Side-chain changes in a minibinder against arsenate reductase

The target was a bacterial arsenate reductase, shown here possibly only in part: MSATPKVKIYHNPECGTSRNTLALIRNANIEPEIIEYLVNPPSKSELIQLIADAGLTVREAIRKNVDAYHDLELERDDWMDEQLLDFMLQHPILINRPFVVTELGTRLSRPSLK

The starting binder was a 73-residue miniprotein: PFSPREQIEILLIVIEFIDDFADKVDEEKMDILFKLLNSLLKKSQKKDPSVEKVKQLMSELVEEFLDEIDDDD

Predicted complex (target, then binder):
Amino acid sequence: MSATPKVKIYHNPECGTSRNTLALIRNANIEPEIIEYLVNPPSKSELIQLIADAGLTVREAIRKNVDAYHDLELERDDWMDEQLLDFMLQHPILINRPFVVTELGTRLSRPSLK
Amino acid sequence: PFSPREQIEILLIVIEFIDDFADKVDEEKMDILFKLLNSLLKKSQKKDPSVEKVKQLMSELVEEFLDEIDDDD
């Protein structure tokens, strides 16, 4: 374990929840590695790992209140997980946020999304 | 000051606590909760830091915060 805590946040600076979570990390006296996933999206294997480590289904990792979700008809229940993952990578706005990755576990911090 | 492991433990506890309320409160109340927890984290870094003390203060906040929710009919 390094002398400093290692935390990553998959951050969208336009999202209030993401900004609030970044503030929590900093007030815990941690400077995280910030990944702006809309600019630098994860690979497919990284996205799969994030979702699995957070204990989520692929659908729980999809952001719903965005045009891409509706335009691609992602509410249909007949999409396979692999198709959903491909959509999320093609349209990174669909990736729910923020994911917080630590040495002790990964979480999706989504309290302001109902 | 907290050790690196304790910093992460506290962070995850706070995140999980906030997630428990995600479906129970509106965004205004959630913003208030974020403010309270940020203040708690900042203060806990400065004085006699203890993971157990932070957990205790969070338990007290939960009780007070839940009382506010119950009072809002």

The site combined a helical stretch of the target, including N20, L24, N27 and A28, with strand and loop residues such as P5, V7, V100, L104, R107 and P111. The binder met it with two helices. All structures and binding changes below were a model's predictions rather than observations. Each design was compared with its parent, the best design up to that point.

The first change was I8E, at a first-helix isoleucine that lay against target P5, T102 and L104. Predicted affinity fell. The glutamate touched target V7 and L104 and hydrogen-bonded to the backbone of E103, but it probably paid for placing a charge among nonpolar groups and near the like charge of E103.

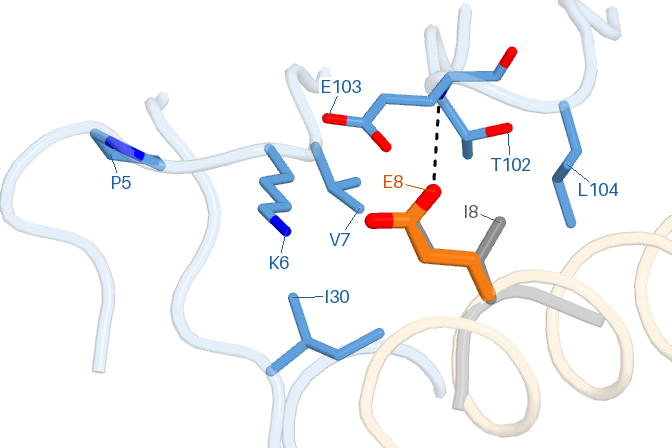
I8E near target P5, T102, E103 and L104, with the old side chain gray, the new one orange and target residues blue. Here and below, any dashes link polar atoms that lie close in one sampled model; the text counts only contacts that most of the models share.

Next came Q7R/N38G/K42R. Q7 had hydrogen-bonded to the target backbone at A28 and N29. On the second helix, N38 had hydrogen-bonded to target L24 and N27, while K42 grazed N27. The result was a predicted gain, and this design became the parent. R7 kept the bond to N29 and reached target P5, R42 hydrogen-bonded to N27, and G38 gave up most contact. The arginines may have offered better reach, or glycine a closer fit, but their contributions could not be separated.

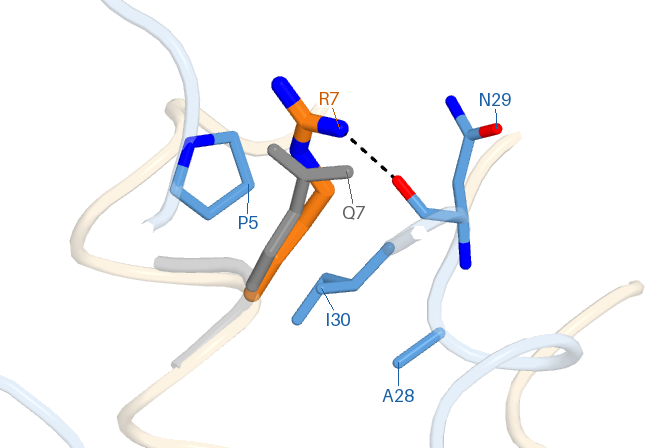
Q7R with target P5, A28, N29 and I30.

D31T replaced a second-helix aspartate that hydrogen-bonded to target N20. It was predicted to be neutral. Threonine only brushed N20, suggesting that the bond was worth little.

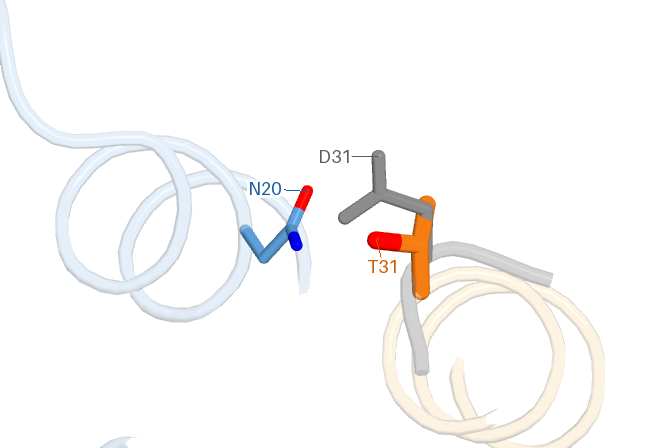
D31T beside target N20.

In E9D/L12E/L41N, binder E9 had skimmed target L104, L12 had rested on L104 and R107, and L41 on N27 and A28. Predicted affinity fell sharply, and the model could no longer place the binder reliably. Making a leucine polar on each helix plausibly removed important nonpolar contact.

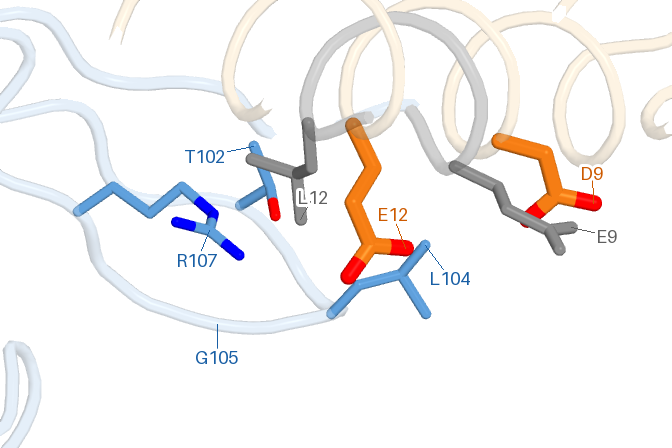
L12E and E9D with target T102, L104 and R107.

P4K/D23L/R42H changed a proline lying against target P5, an aspartate at the fringe near target K114, and the arginine bonded to N27. This design was predicted to bind more weakly. K4 still met P5 and L23 remained peripheral. H42 lost the hydrogen bond, and binder R7 lost much of its packing, either of which may have contributed.

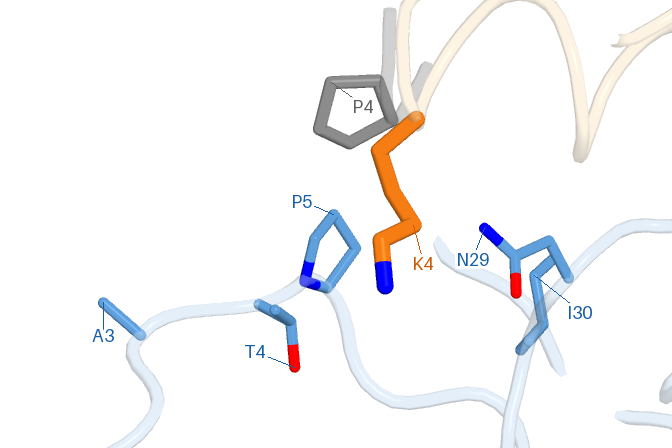
P4K near target T4 and P5.

L11Q altered a first-helix leucine nestled against target L24 and I25. A large predicted loss followed. Glutamine hydrogen-bonded to the backbone of L24 and touched I25 and A28, but a polar amide was apparently a poor substitute for leucine on this hydrophobic patch.

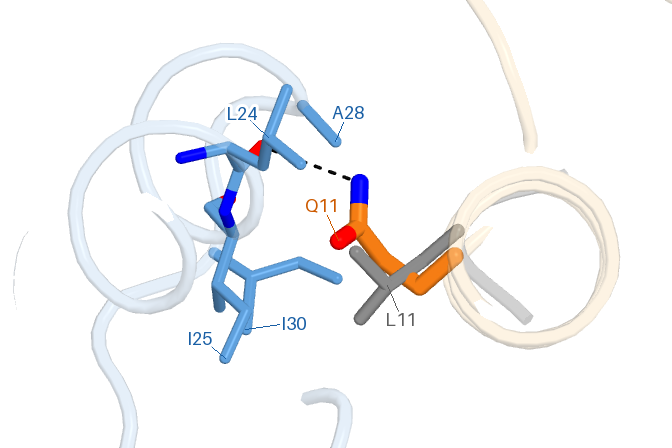
L11Q among target L24, I25 and A28.

R5W/E16M/D19N involved three first-helix residues. R5 had touched target L104, E16 had formed a salt bridge with R107, and D19 had hovered near L108 through P111. Predicted affinity held level. W5 spread onto target M1 and E103, M16 made no lasting contact, and N19 hydrogen-bonded to the backbone of L108 and R110. Either the salt bridge mattered little or the new contacts offset its loss.

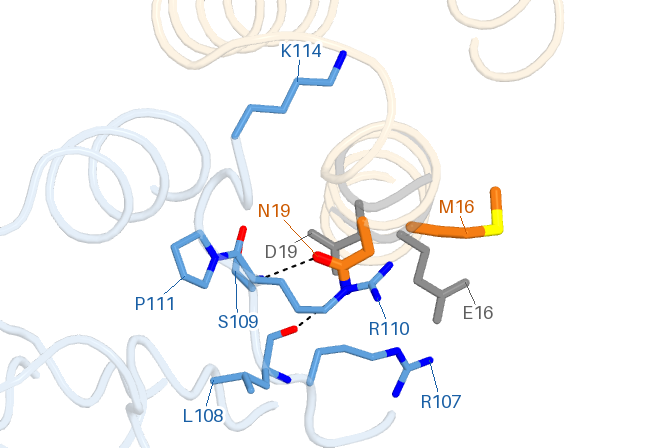
D19N and E16M with target R107, L108 and R110.

G38Y/S39L/R42S changed the second helix where it faced target N27. G38 had lightly touched L24 and N27, S39 had grazed N27, and R42 had both leaned on it and bonded to it. The combination was predicted to be strongly deleterious. Y38 gained contact with target A23, L24 and N27, S42 retained a hydrogen bond, and L39 had no stable partner. The contacts did not clearly explain the loss, though tyrosine may have been too bulky here.

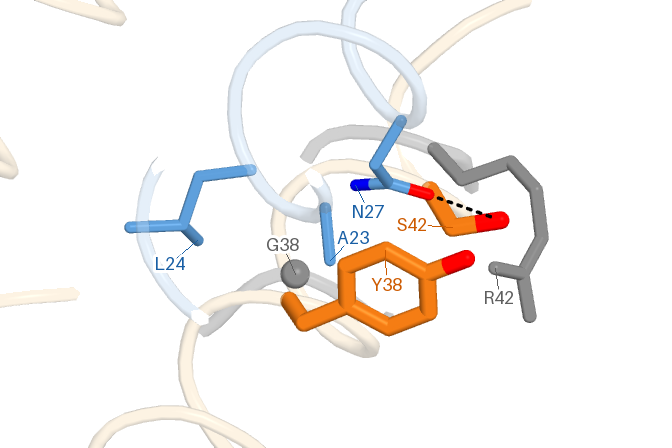
G38Y and R42S with target A23, L24 and N27.

In P4W/R7Q/L11F, binder P4 had met target P5, R7 had spanned P5, N29 and I30, and L11 had covered L24 and I25. Predicted affinity dropped. W4 contacted target E103, Q7 kept only I30, and F11 extended to T21 and V100. Binder I15 lost V100, and R42 lost its bond to N27. The larger ring may have displaced neighboring contacts, although the other changes could also have been responsible.

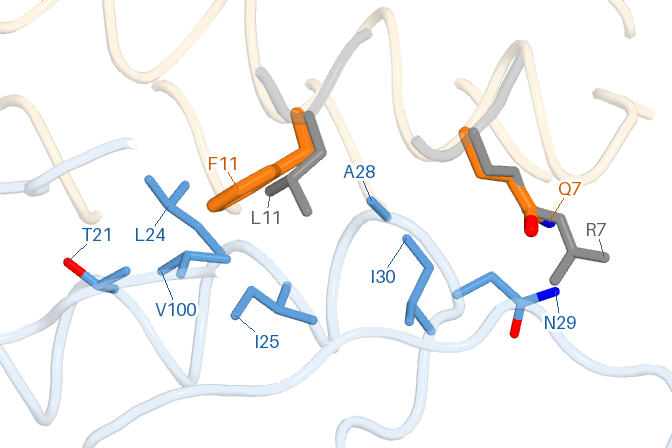
L11F and R7Q with target L24, I25, N29, I30 and V100.

D31T/S39A/Q45E changed the aspartate bonded to target N20, the serine near N27, and a glutamine resting on A28 and N29. There was no appreciable predicted change. T31 bonded to N20 this time, while A39 and E45 made little or no contact. These second-helix positions appeared tolerant.

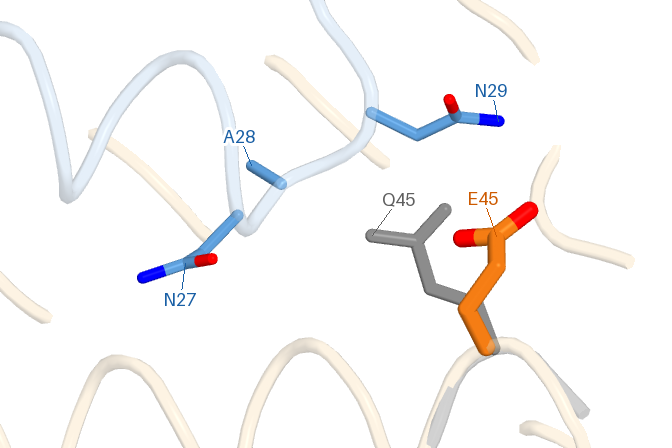
Q45E near target N27, A28 and N29.

R7E/L41R/R42H replaced the arginine at target P5, N29 and I30, the leucine on N27 and A28, and the arginine bonded to N27. The design was predicted to bind much more weakly. The binder shifted, E7 and H42 largely disengaged, and its contacts with target N20 disappeared. R41 hydrogen-bonded to N27, which apparently could not make up for the lost packing.

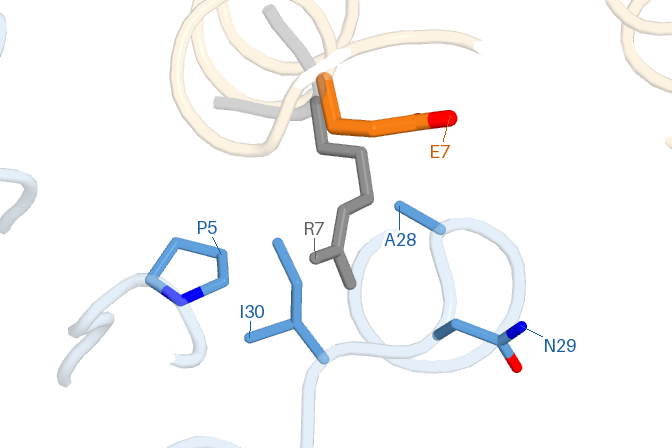
R7E with target P5, A28, N29 and I30.

V14A trimmed a first-helix valine that sat against target L24. Predicted affinity rose, and the change was carried into the parent. Alanine still touched L24, while binder L41 gained contact with L24 and E9 with L104. The smaller side chain may have let the helices settle more snugly. Alanine also generally suits a helix better than branched valine does.

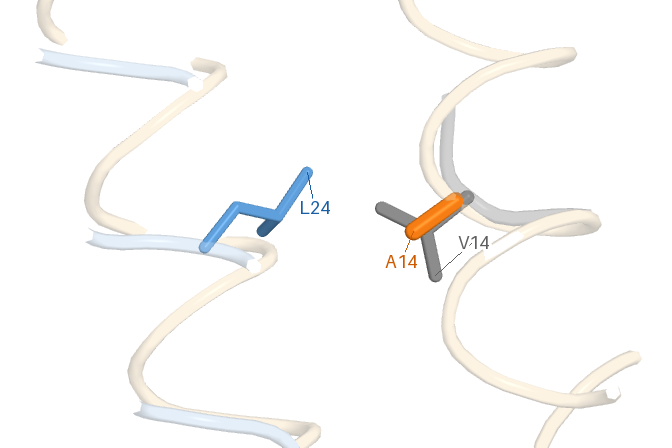
V14A against target L24.

M30E changed a second-helix methionine that had no persistent target contact in this parent. Predicted affinity stayed about the same. Glutamate only skimmed target T17 and P111, probably remaining exposed enough for its charge to cost little.

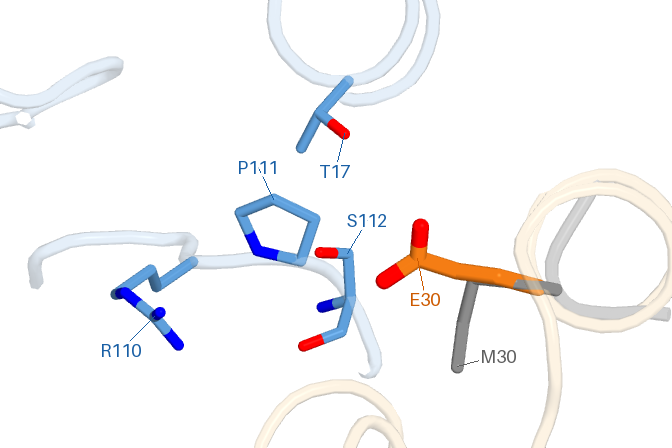
M30E near target T17 and P111.

D23P/M30E/D31T combined changes at an aspartate grazing target L113, that same methionine, and the aspartate bonded to N20. It was predicted to be neutral. P23 stayed marginal, T31 kept the bond, and E30 hydrogen-bonded to target T17 and touched P111. Such edge bonds may gain little over bonds to water.

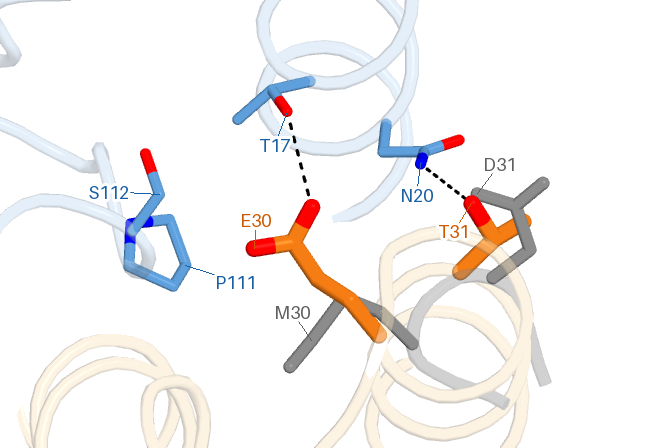
M30E and D31T with target T17, N20 and P111.

In L12Y/L41Y/R42Y, binder L12 had lain on target L104 and R107, L41 on L24, N27 and A28, and R42 had bonded to N27. The predicted loss was large. Y12 added target G105, but Y41 lost L24 and Y42 disengaged. The rings probably fitted less well than the side chains they replaced, though no single one could be blamed.

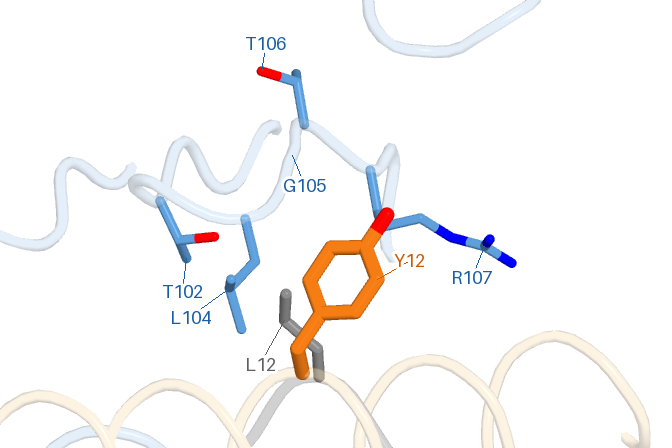
L12Y with target L104, G105 and R107.

D31S shortened the aspartate bonded to target N20. The prediction showed neither gain nor loss. Serine scarcely reached N20, again suggesting a dispensable bond.

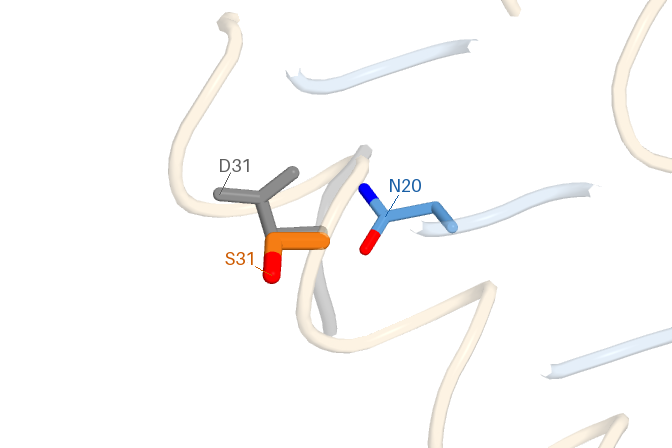
D31S beside target N20.

R42Q replaced the arginine that engaged target N27 through both side chain and backbone. The design was predicted to bind about as tightly as its parent. Glutamine lost the side-chain hydrogen bond but kept the packing and the backbone bond, so positive charge seemed unnecessary here.

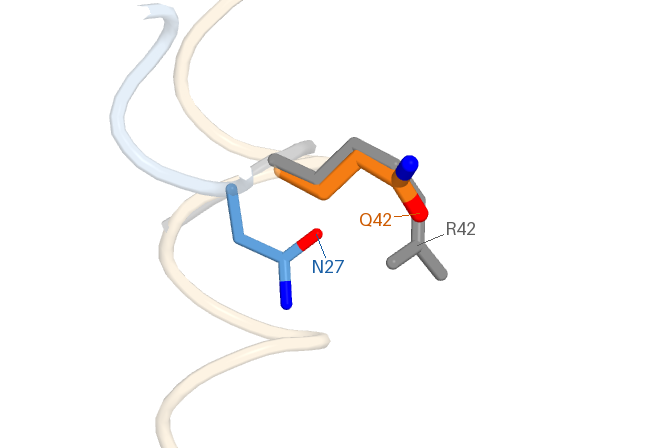
R42Q beside target N27.

The best design carried Q7R/V14A/N38G/K42R, with a confidently modelled interface and a large predicted gain over the start: PFSPRERIEILLIAIEFIDDFADKVDEEKMDILFKLLGSLLRKSQKKDPSVEKVKQLMSELVEEFLDEIDDDD

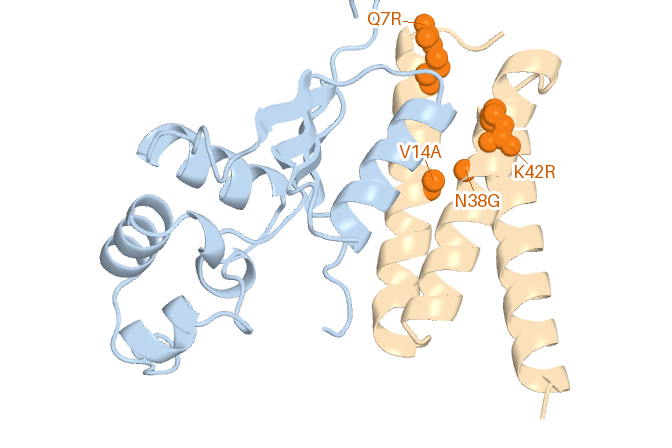
The final complex, with the target pale blue, the binder pale orange and the side chains that differ from the start as orange spheres.

Overall, the predictions favored a closely fitted nonpolar core. The clearest cases were binder I8 against target P5, V7, T102 and L104, and binder L11 against target L24 and I25, where polar replacements lowered predicted affinity. At binder position 14, facing L24, alanine was favored over valine. Leucines at 12 and 41 also looked worth keeping, although they were only changed in combinations. Binder I15 and F34 contacted the target throughout much of the series but were never varied.

Around that core, the predictions favored arginine at binder position 7, reaching the target backbone at N29, and glycine at 38, both on evidence from combined changes. Position 42 accepted a long polar side chain, arginine or glutamine, along target N27. Positions 30 and 31 were permissive. The predictions argued against charges or amides in the core and, more tentatively, against bulky aromatics at 11, 12, 38, 41 and 42, even where these brought new contacts.